# Mutations in a helical minibinder against a DUF1842 domain-containing protein

The binder covered a face of β-strands and their adjoining loops on a DUF1842 domain-containing protein from Pseudomonadota. All structures and outcomes described here were computed, and none was tested experimentally.

Target sequence: MSDHPIGYYIVKLRGTFGTVMPGAPTLELSLGVNVANGAVTGTAEISQAIAPPNGNLHFPVHGHLFNPSIAHGLKLLVLEGQYVVSFPPPAIGSYLAHFNGAFILDDHWAGEGSYSYGNHRVGPVHVTRLAD

Starting binder, 64 residues: DKDEEEVREFLNYLIRAIKEEIKMQKKNGSDEESRRYLRFLIRLMKRLAKEFNFKEIEEFLKEN

Modelled complex:
Amino acid sequence: MSDHPIGYYIVKLRGTFGTVMPGAPTLELSLGVNVANGAVTGTAEISQAIAPPNGNLHFPVHGHLFNPSIAHGLKLLVLEGQYVVSFPPPAIGSYLAHFNGAFILDDHWAGEGSYSYGNHRVGPVHVTRLAD
Amino acid sequence: DKDEEEVREFLNYLIRAIKEEIKMQKKNGSDEESRRYLRFLIRLMKRLAKEFNFKEIEEFLKEN
Repeated sequence: MSDHPIGYYIVKLRGTFGTVMPGAPTLELSLGVNVANGAVTGTAEISQAIAPPNGNLHFPVHGHLFNPSIAHGLKLLVLEGQYVVSFPPPAIGSYLAHFNGAFILDDHWAGEGSYSYGNHRVGPVHVTRLAD
Repeated sequence: DKDEEEVREFLNYLIRAIKEEIKMQKKNGSDEESRRYLRFLIRLMKRLAKEFNFKEIEEFLKEN
């Protein structure tokens, strides 16, 4: 009888904003969780990002999973990451943009959250677990 | 205890995000998406503070 996996595990999540509609961003996460200390590492992908940059953003994330009480069935996930943004031509150079996310999830990794990336703010986000 | 400490750590993350967003909205103005995001963060913090009876976090919420 264990409410937590032992060791280390991978979970994949998808976060969608509001109703599904064209242009709304979709977040996909592939996360490894260290059971002993709750440390999280993985990757994030954000689709439908506005131009520039165009296309999908893909970058590493890290954070922490808090499990404050098994009786409450809560998973509290915080994630941080950063990604490089290049200025569009003719400008030269780049800067680091930041990703931050916070999610309240149930025992099935489903729930709500919010995230920000660069100047974009997304919330409420509906989160579901993807099949491995 | 450990459960309280974990919720408090998460709430500290939410507080930082809320403070940063308020600062950015005061500096640059706001739009519907940023206001919705801020309302949602505050709603999450209120839910957890009430569920775990954190009075000091409830005092922070009165300032916002």

The binder's first helix initially lay across target Phe66, Pro68, Val78 and Ala102, and its second across target Ile104, Glu112, Ser114 and Pro124. Both reached target Arg121. Each variant was made from, and compared with, the best design so far, called the incumbent.

## 1. E21Q+Y37L

E21Q+Y37L was strongly disfavored by the calculation. Binder Glu21 had formed a salt bridge with target Arg121, while binder Tyr37 lay against that arginine and target Ser114. The variant could not be placed reliably, perhaps because the arginine lost both a countercharge and an aromatic neighbor.

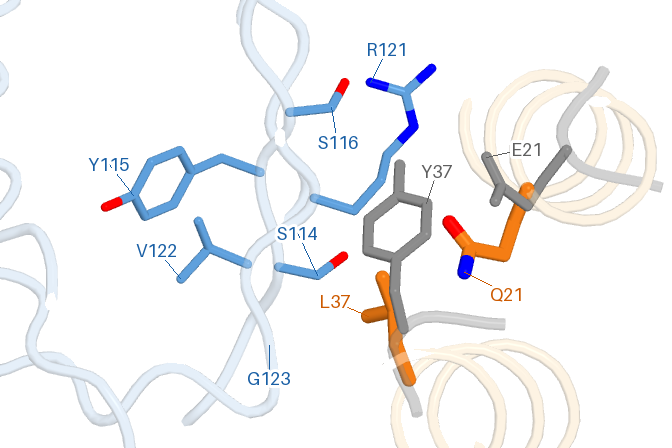
Y37L and E21Q near target Ser114 and Arg121, with old side chains in gray, new ones in orange and target residues in blue. Dashes in these pictures mark polar contacts in a single prediction; only those that persist from model to model count as bonds in the text.

## 2. Y37S+L48R+E51K

Y37S+L48R+E51K was expected to hurt greatly, and gave no dependable complex. It removed the binder's Tyr37 ring, introduced a charge where Leu48 had met target Leu76 and Ile104, and replaced the glutamate hydrogen-bonded to target His72. Any of these could have been responsible.

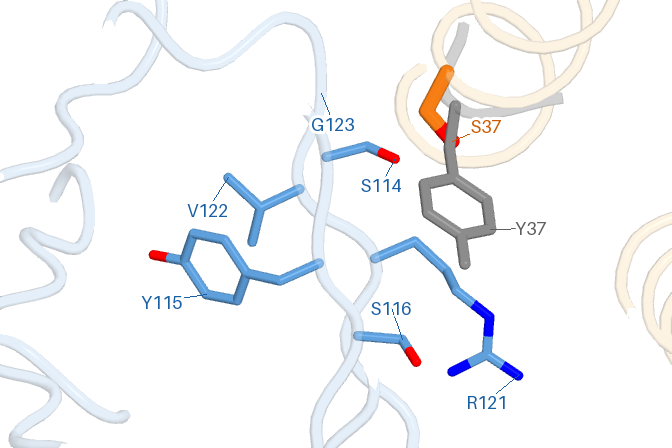
Y37S overlaid on the earlier design's pose, beside target Ser114, Tyr115 and Arg121.

## 3. V7G+L48F

The calculation disfavored V7G+L48F. Glycine gave up the contact of binder Val7 with target Pro68, whereas Phe48 kept the leucine's partners, target Leu76 and Ile104. Binder Phe10 lost target Ala102, and binder Phe52 shifted from target Leu74 to Ile70. Glycine may have loosened the helix, or the larger ring may have disturbed nearby packing.

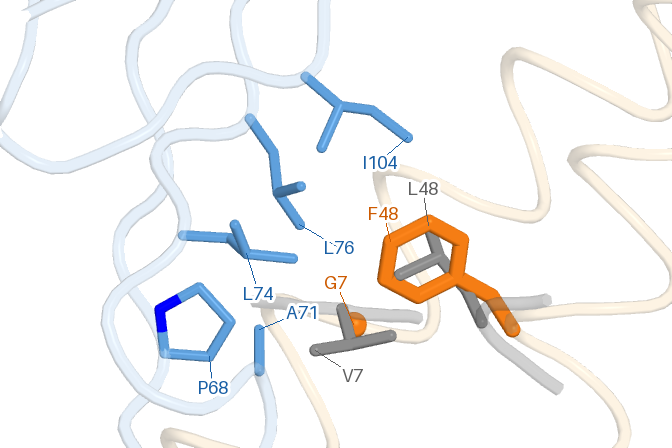
L48F and V7G with target Pro68, Leu76 and Ile104.

## 4. E21L+L41E

E21L+L41E was heavily disfavored, and its position on the target was uncertain. Leucine could not preserve the salt bridge to target Arg121. Binder Leu41 had only grazed target Ser114, but a glutamate there may have put charge in a poorly solvated spot.

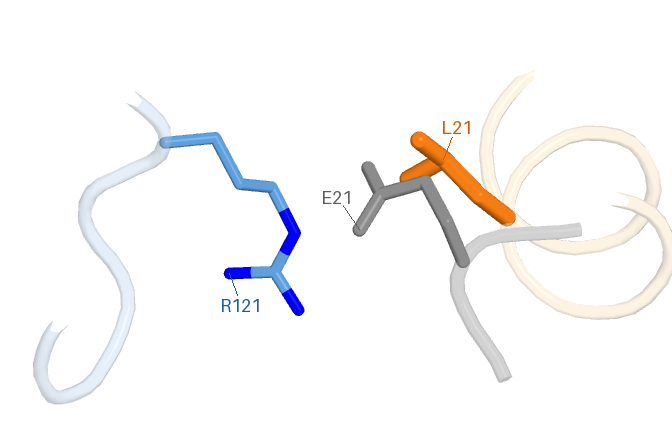
E21L beside target Arg121.

## 5. R36M+L41A

R36M+L41A was expected to hurt substantially. Binder Arg36 had rested on target Phe17 and Pro124, and methionine retained only Phe17. Binder Ala41 had no lasting target contact, although binder Phe40 gained target Gly123. Thinner packing along the second helix was a plausible cause.

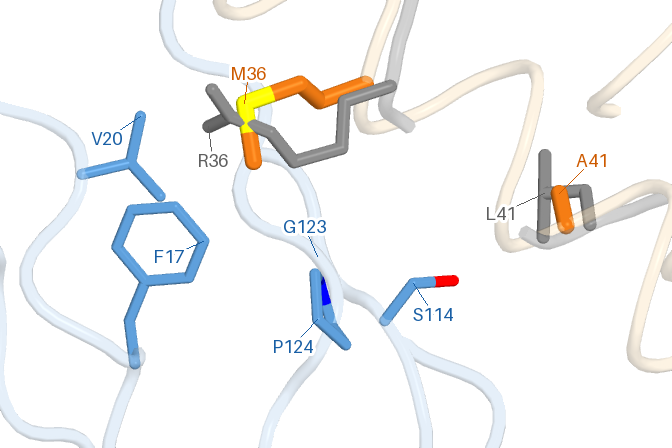
R36M and L41A with target Phe17, Ser114 and Pro124.

## 6. E6P+F10Y

The calculation strongly disfavored E6P+F10Y and found no reliable binding mode. Binder Glu6 had hydrogen-bonded to the backbone of target Asn67, and binder Phe10 had nestled among target Phe66, Leu76, Val78, Ala102 and Ile104. Proline could have distorted the helix, and the tyrosine hydroxyl probably suited this nonpolar patch poorly.

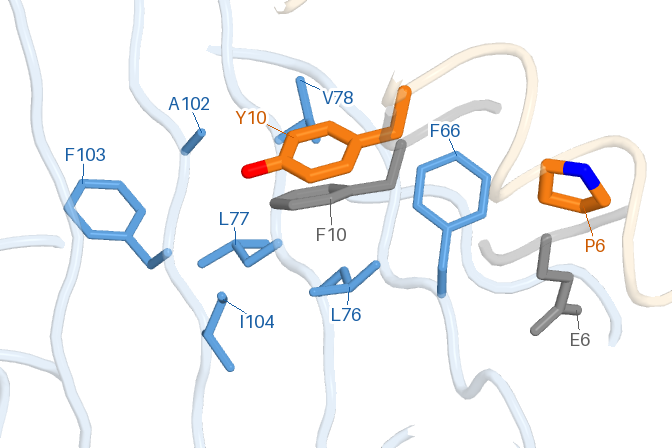
F10Y and E6P with target Phe66, Leu76, Val78 and Ile104.

## 7. Y13Q+M24W+Y37E

Y13Q+M24W+Y37E was expected to hurt severely, and no convincing complex emerged. Binder Tyr13 had covered target Val78, Gly101 and Ala102, and binder Tyr37 had met target Ser114 and Arg121. Losing both rings may have been costly, as may adding bulk where binder Met24 had brushed the arginine.

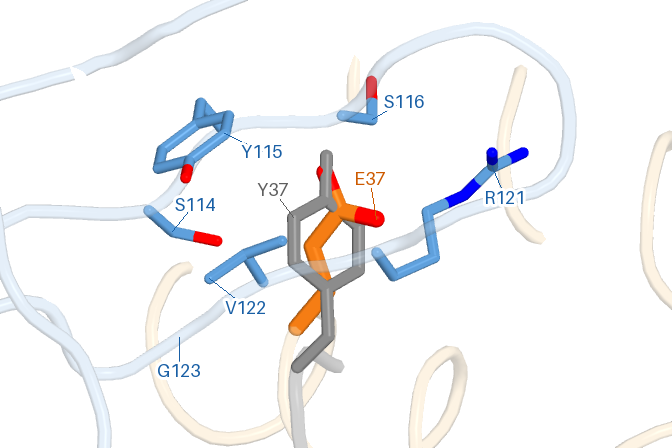
Y37E near target Ser114, Ser116 and Arg121.

## 8. E9D+F10W

E9D+F10W was strongly disfavored by the calculation, leaving the binder without a well-defined placement. Aspartate shortened a side chain that had leaned on target Phe66, and tryptophan enlarged the ring facing target Leu76 and Val78. Together with variant 6, this suggested a close fit around binder Phe10, although neither variant changed it alone.

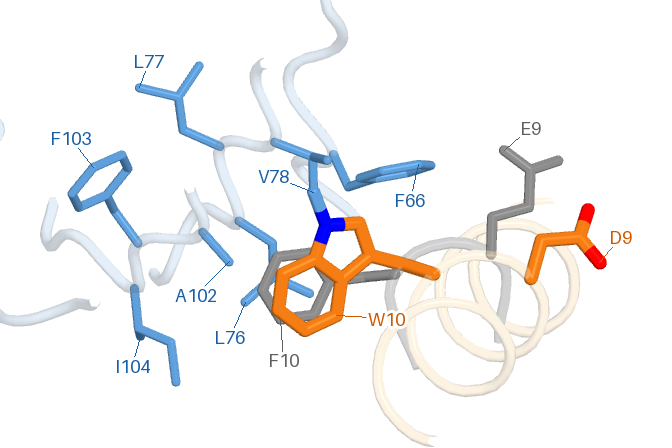
F10W and E9D with target Phe66, Leu76 and Val78.

## 9. R36L+E51F

R36L+E51F was expected to hurt considerably. Binder Leu36 lost target Phe17 and Pro124 and merely skimmed Gly123. Binder Phe51 gave up the hydrogen bond to target His72 and found no stable partner. New contacts from binder Asp3 and Phe52 to target Ile70 apparently did not compensate.

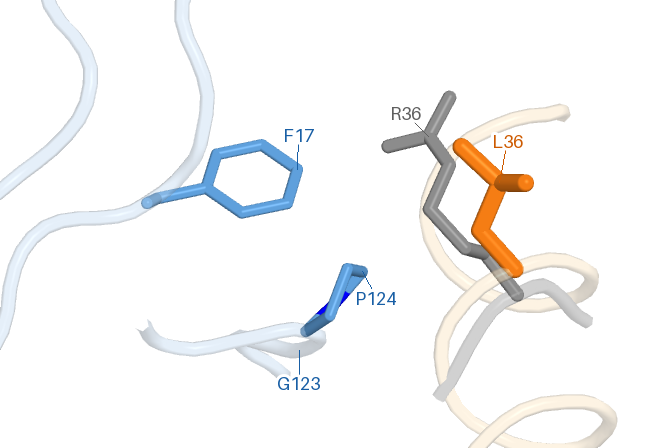
R36L with target Phe17, Gly123 and Pro124.

## 10. Y13F+M24R

Y13F+M24R was favored by the calculation and became the incumbent. Binder Phe13 lost the tyrosine's hydrogen bond to the backbone of target Gly101, but still covered Val78, Gly101 and Ala102 and added Glu80. The ring therefore seemed more important than the hydroxyl. Binder Arg24 hydrogen-bonded to the backbone of target Asn119 and lay against target Arg121 despite their like charges. Either mutation could have supplied the gain.

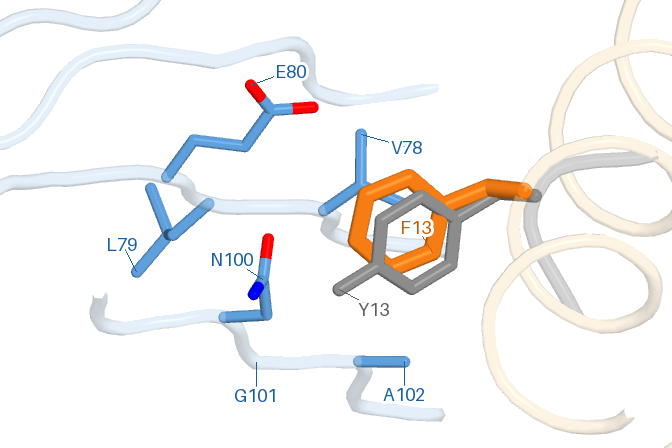
Y13F with target Val78, Glu80, Gly101 and Ala102.

## 11. E9Q+E33N

E9Q+E33N was expected to help, and both mutations were carried forward. Binder Gln9 leaned on target Phe66 as glutamate had, and binder residue 33 remained at the fringe of target Arg121. Two negative charges were removed, but the contacts did not explain the improvement.

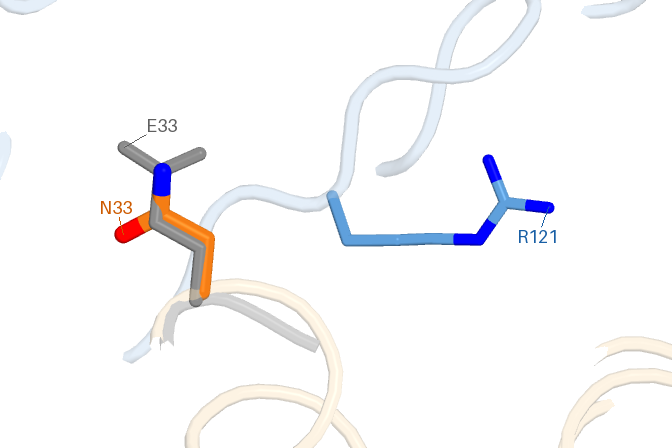
E33N near target Arg121.

## 12. D3M+E6M+R47K

The calculation heavily disfavored D3M+E6M+R47K, which had no trustworthy placement. In the incumbent, binder Asp3 hydrogen-bonded to target Ser69 and to the backbone of Ser69 and Ile70, while binder Glu6 bonded to the backbone of target Asn67. Methionines were ill suited to replace those bonds. Binder Arg47 had made only glancing contact with target Ile104 and Glu112.

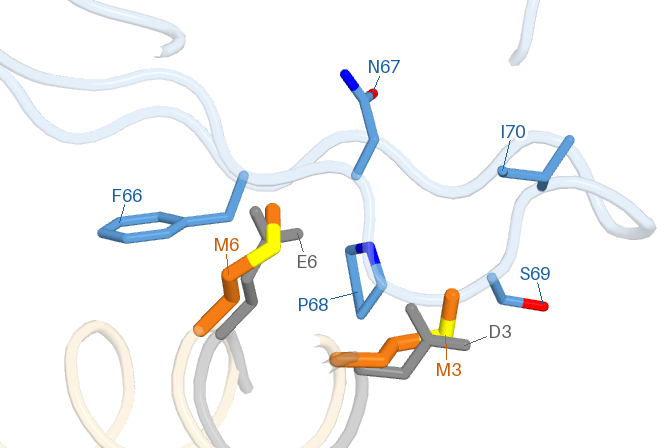
D3M and E6M with target Asn67, Ser69 and Ile70.

## 13. D3M+E6M

D3M+E6M was also expected to hurt greatly. With binder Arg47 retained, a complex could be modelled, with binder Met3 against target Pro68 and Ser69 and binder Met6 against target Phe66 and Asn67. Neither made hydrogen bonds to the loop. The methionine pair thus caused a large penalty even without R47K.

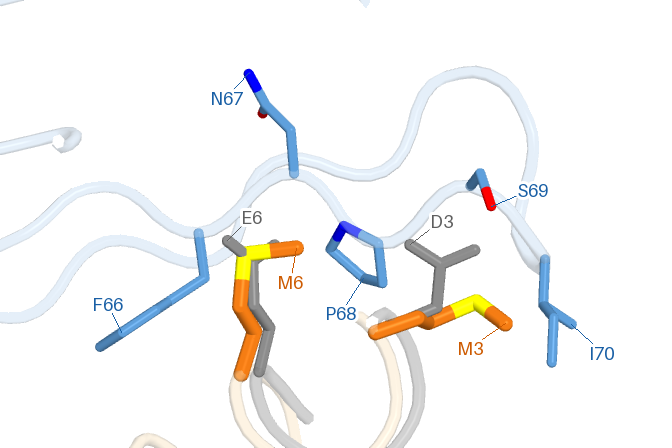
D3M and E6M beside target Phe66, Asn67, Pro68 and Ser69.

## 14. E6M+I15A+F52W

The calculation favored E6M+I15A+F52W, making it the incumbent. Binder Met6 lost the backbone hydrogen bond but lay along target Phe66, Asn67 and Pro68. Binder Trp52 kept target Ile70 and Ala71 and exchanged Leu74 for Pro68, which binder Val7 no longer touched. Binder residue 15 had no persistent target contact before or after. Fuller nonpolar coverage of the loop may have helped, although no mutation was isolated. The acceptance of E6M here pointed to D3M as the likelier liability in variant 13.

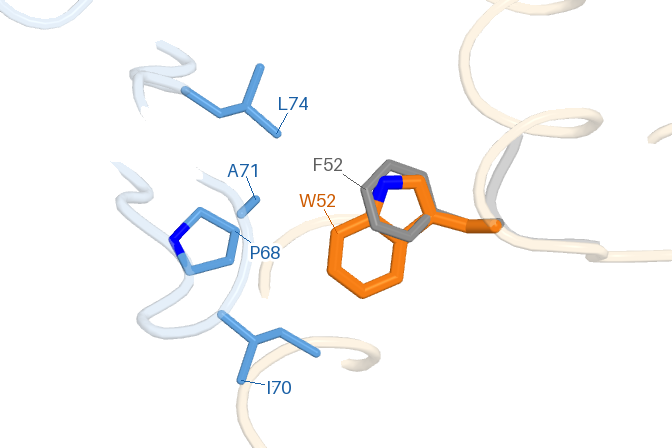
F52W with target Pro68, Ile70, Ala71 and Leu74.

## 15. N33D+L41N+F54V

N33D+L41N+F54V was essentially neutral in the calculation and was not retained. Binder Asn41 gained a hydrogen bond to target Ser114, binder Asp33 still only grazed target Arg121, and binder Val54 stayed off the interface. Binder Phe10, Leu48 and Trp52 gained target Phe103, Ile104 and Leu74, respectively. Added contacts therefore did not guarantee a better design.

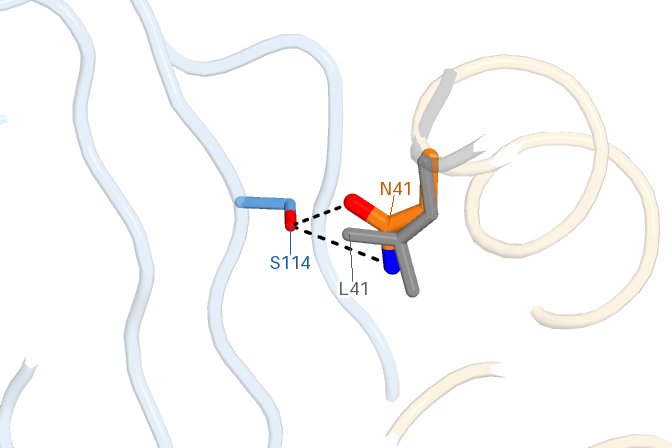
L41N beside target Ser114.

## 16. D3M+N33D

D3M+N33D was strongly disfavored. Binder Met3 touched only target Pro68, losing the hydrogen bonds to Ser69 and Ile70, while binder Asp33 remained marginal to target Arg121. Binder Val7 regained target Pro68, but binder Trp52 lost target Ile70 and binder Arg36 lost target Gly123. Because N33D had been tolerated in variant 15, and every variant containing D3M fared badly, losing Asp3 was the probable cause.

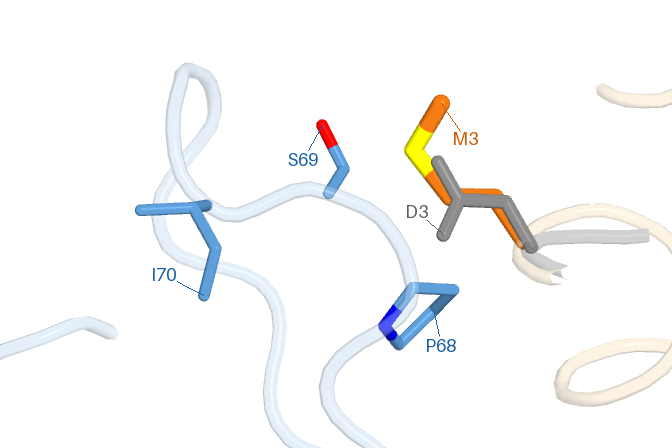
D3M with target Pro68, Ser69 and Ile70.

## The final design and the target's preferences

Variant 14 was the best overall. It carried E6M+E9Q+Y13F+I15A+M24R+E33N+F52W, was strongly favored over the starting design, and had a confidently predicted interface.

Final binder: DKDEEMVRQFLNFLARAIKEEIKRQKKNGSDENSRRYLRFLIRLMKRLAKEWNFKEIEEFLKEN

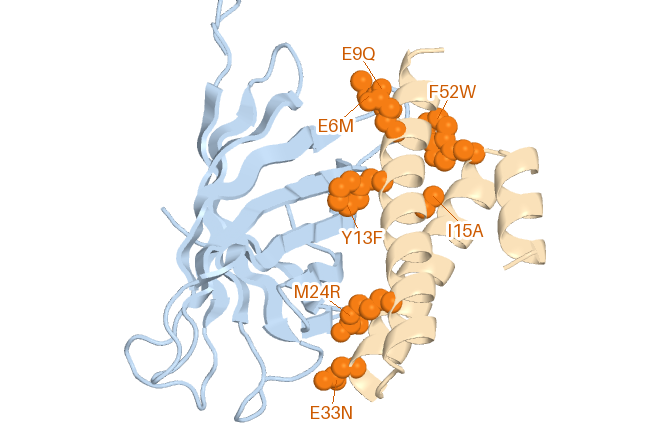
The final complex, with the target in pale blue, the binder in pale orange and side chains that differ from the start as orange spheres.

The predictions favored nonpolar binder side chains over the strands: Phe10 on target Phe66, Leu76, Val78 and Ala102, Phe13 beside it, Phe40 over target Glu112 to Ser114, and Leu44 on target Ile104. At the target loop from Asn67 to Ala71, they favored a short hydrogen-bond acceptor, binder Asp3, alongside packing from Met6 and Trp52. At the other end, the preferred designs kept binder Glu21 and Tyr37 as acidic and aromatic partners for target Arg121, and the long binder Arg36 against target Phe17 and Pro124.

In the binder, the predictions argued against methionine at position 3, proline or glycine early in the first helix, larger or more polar rings at 10, loss of the acid at 21, shorter nonpolar residues at 36, and loss of the rings at 13 and 37. Each of these preferences was inferred from mutations made in combination.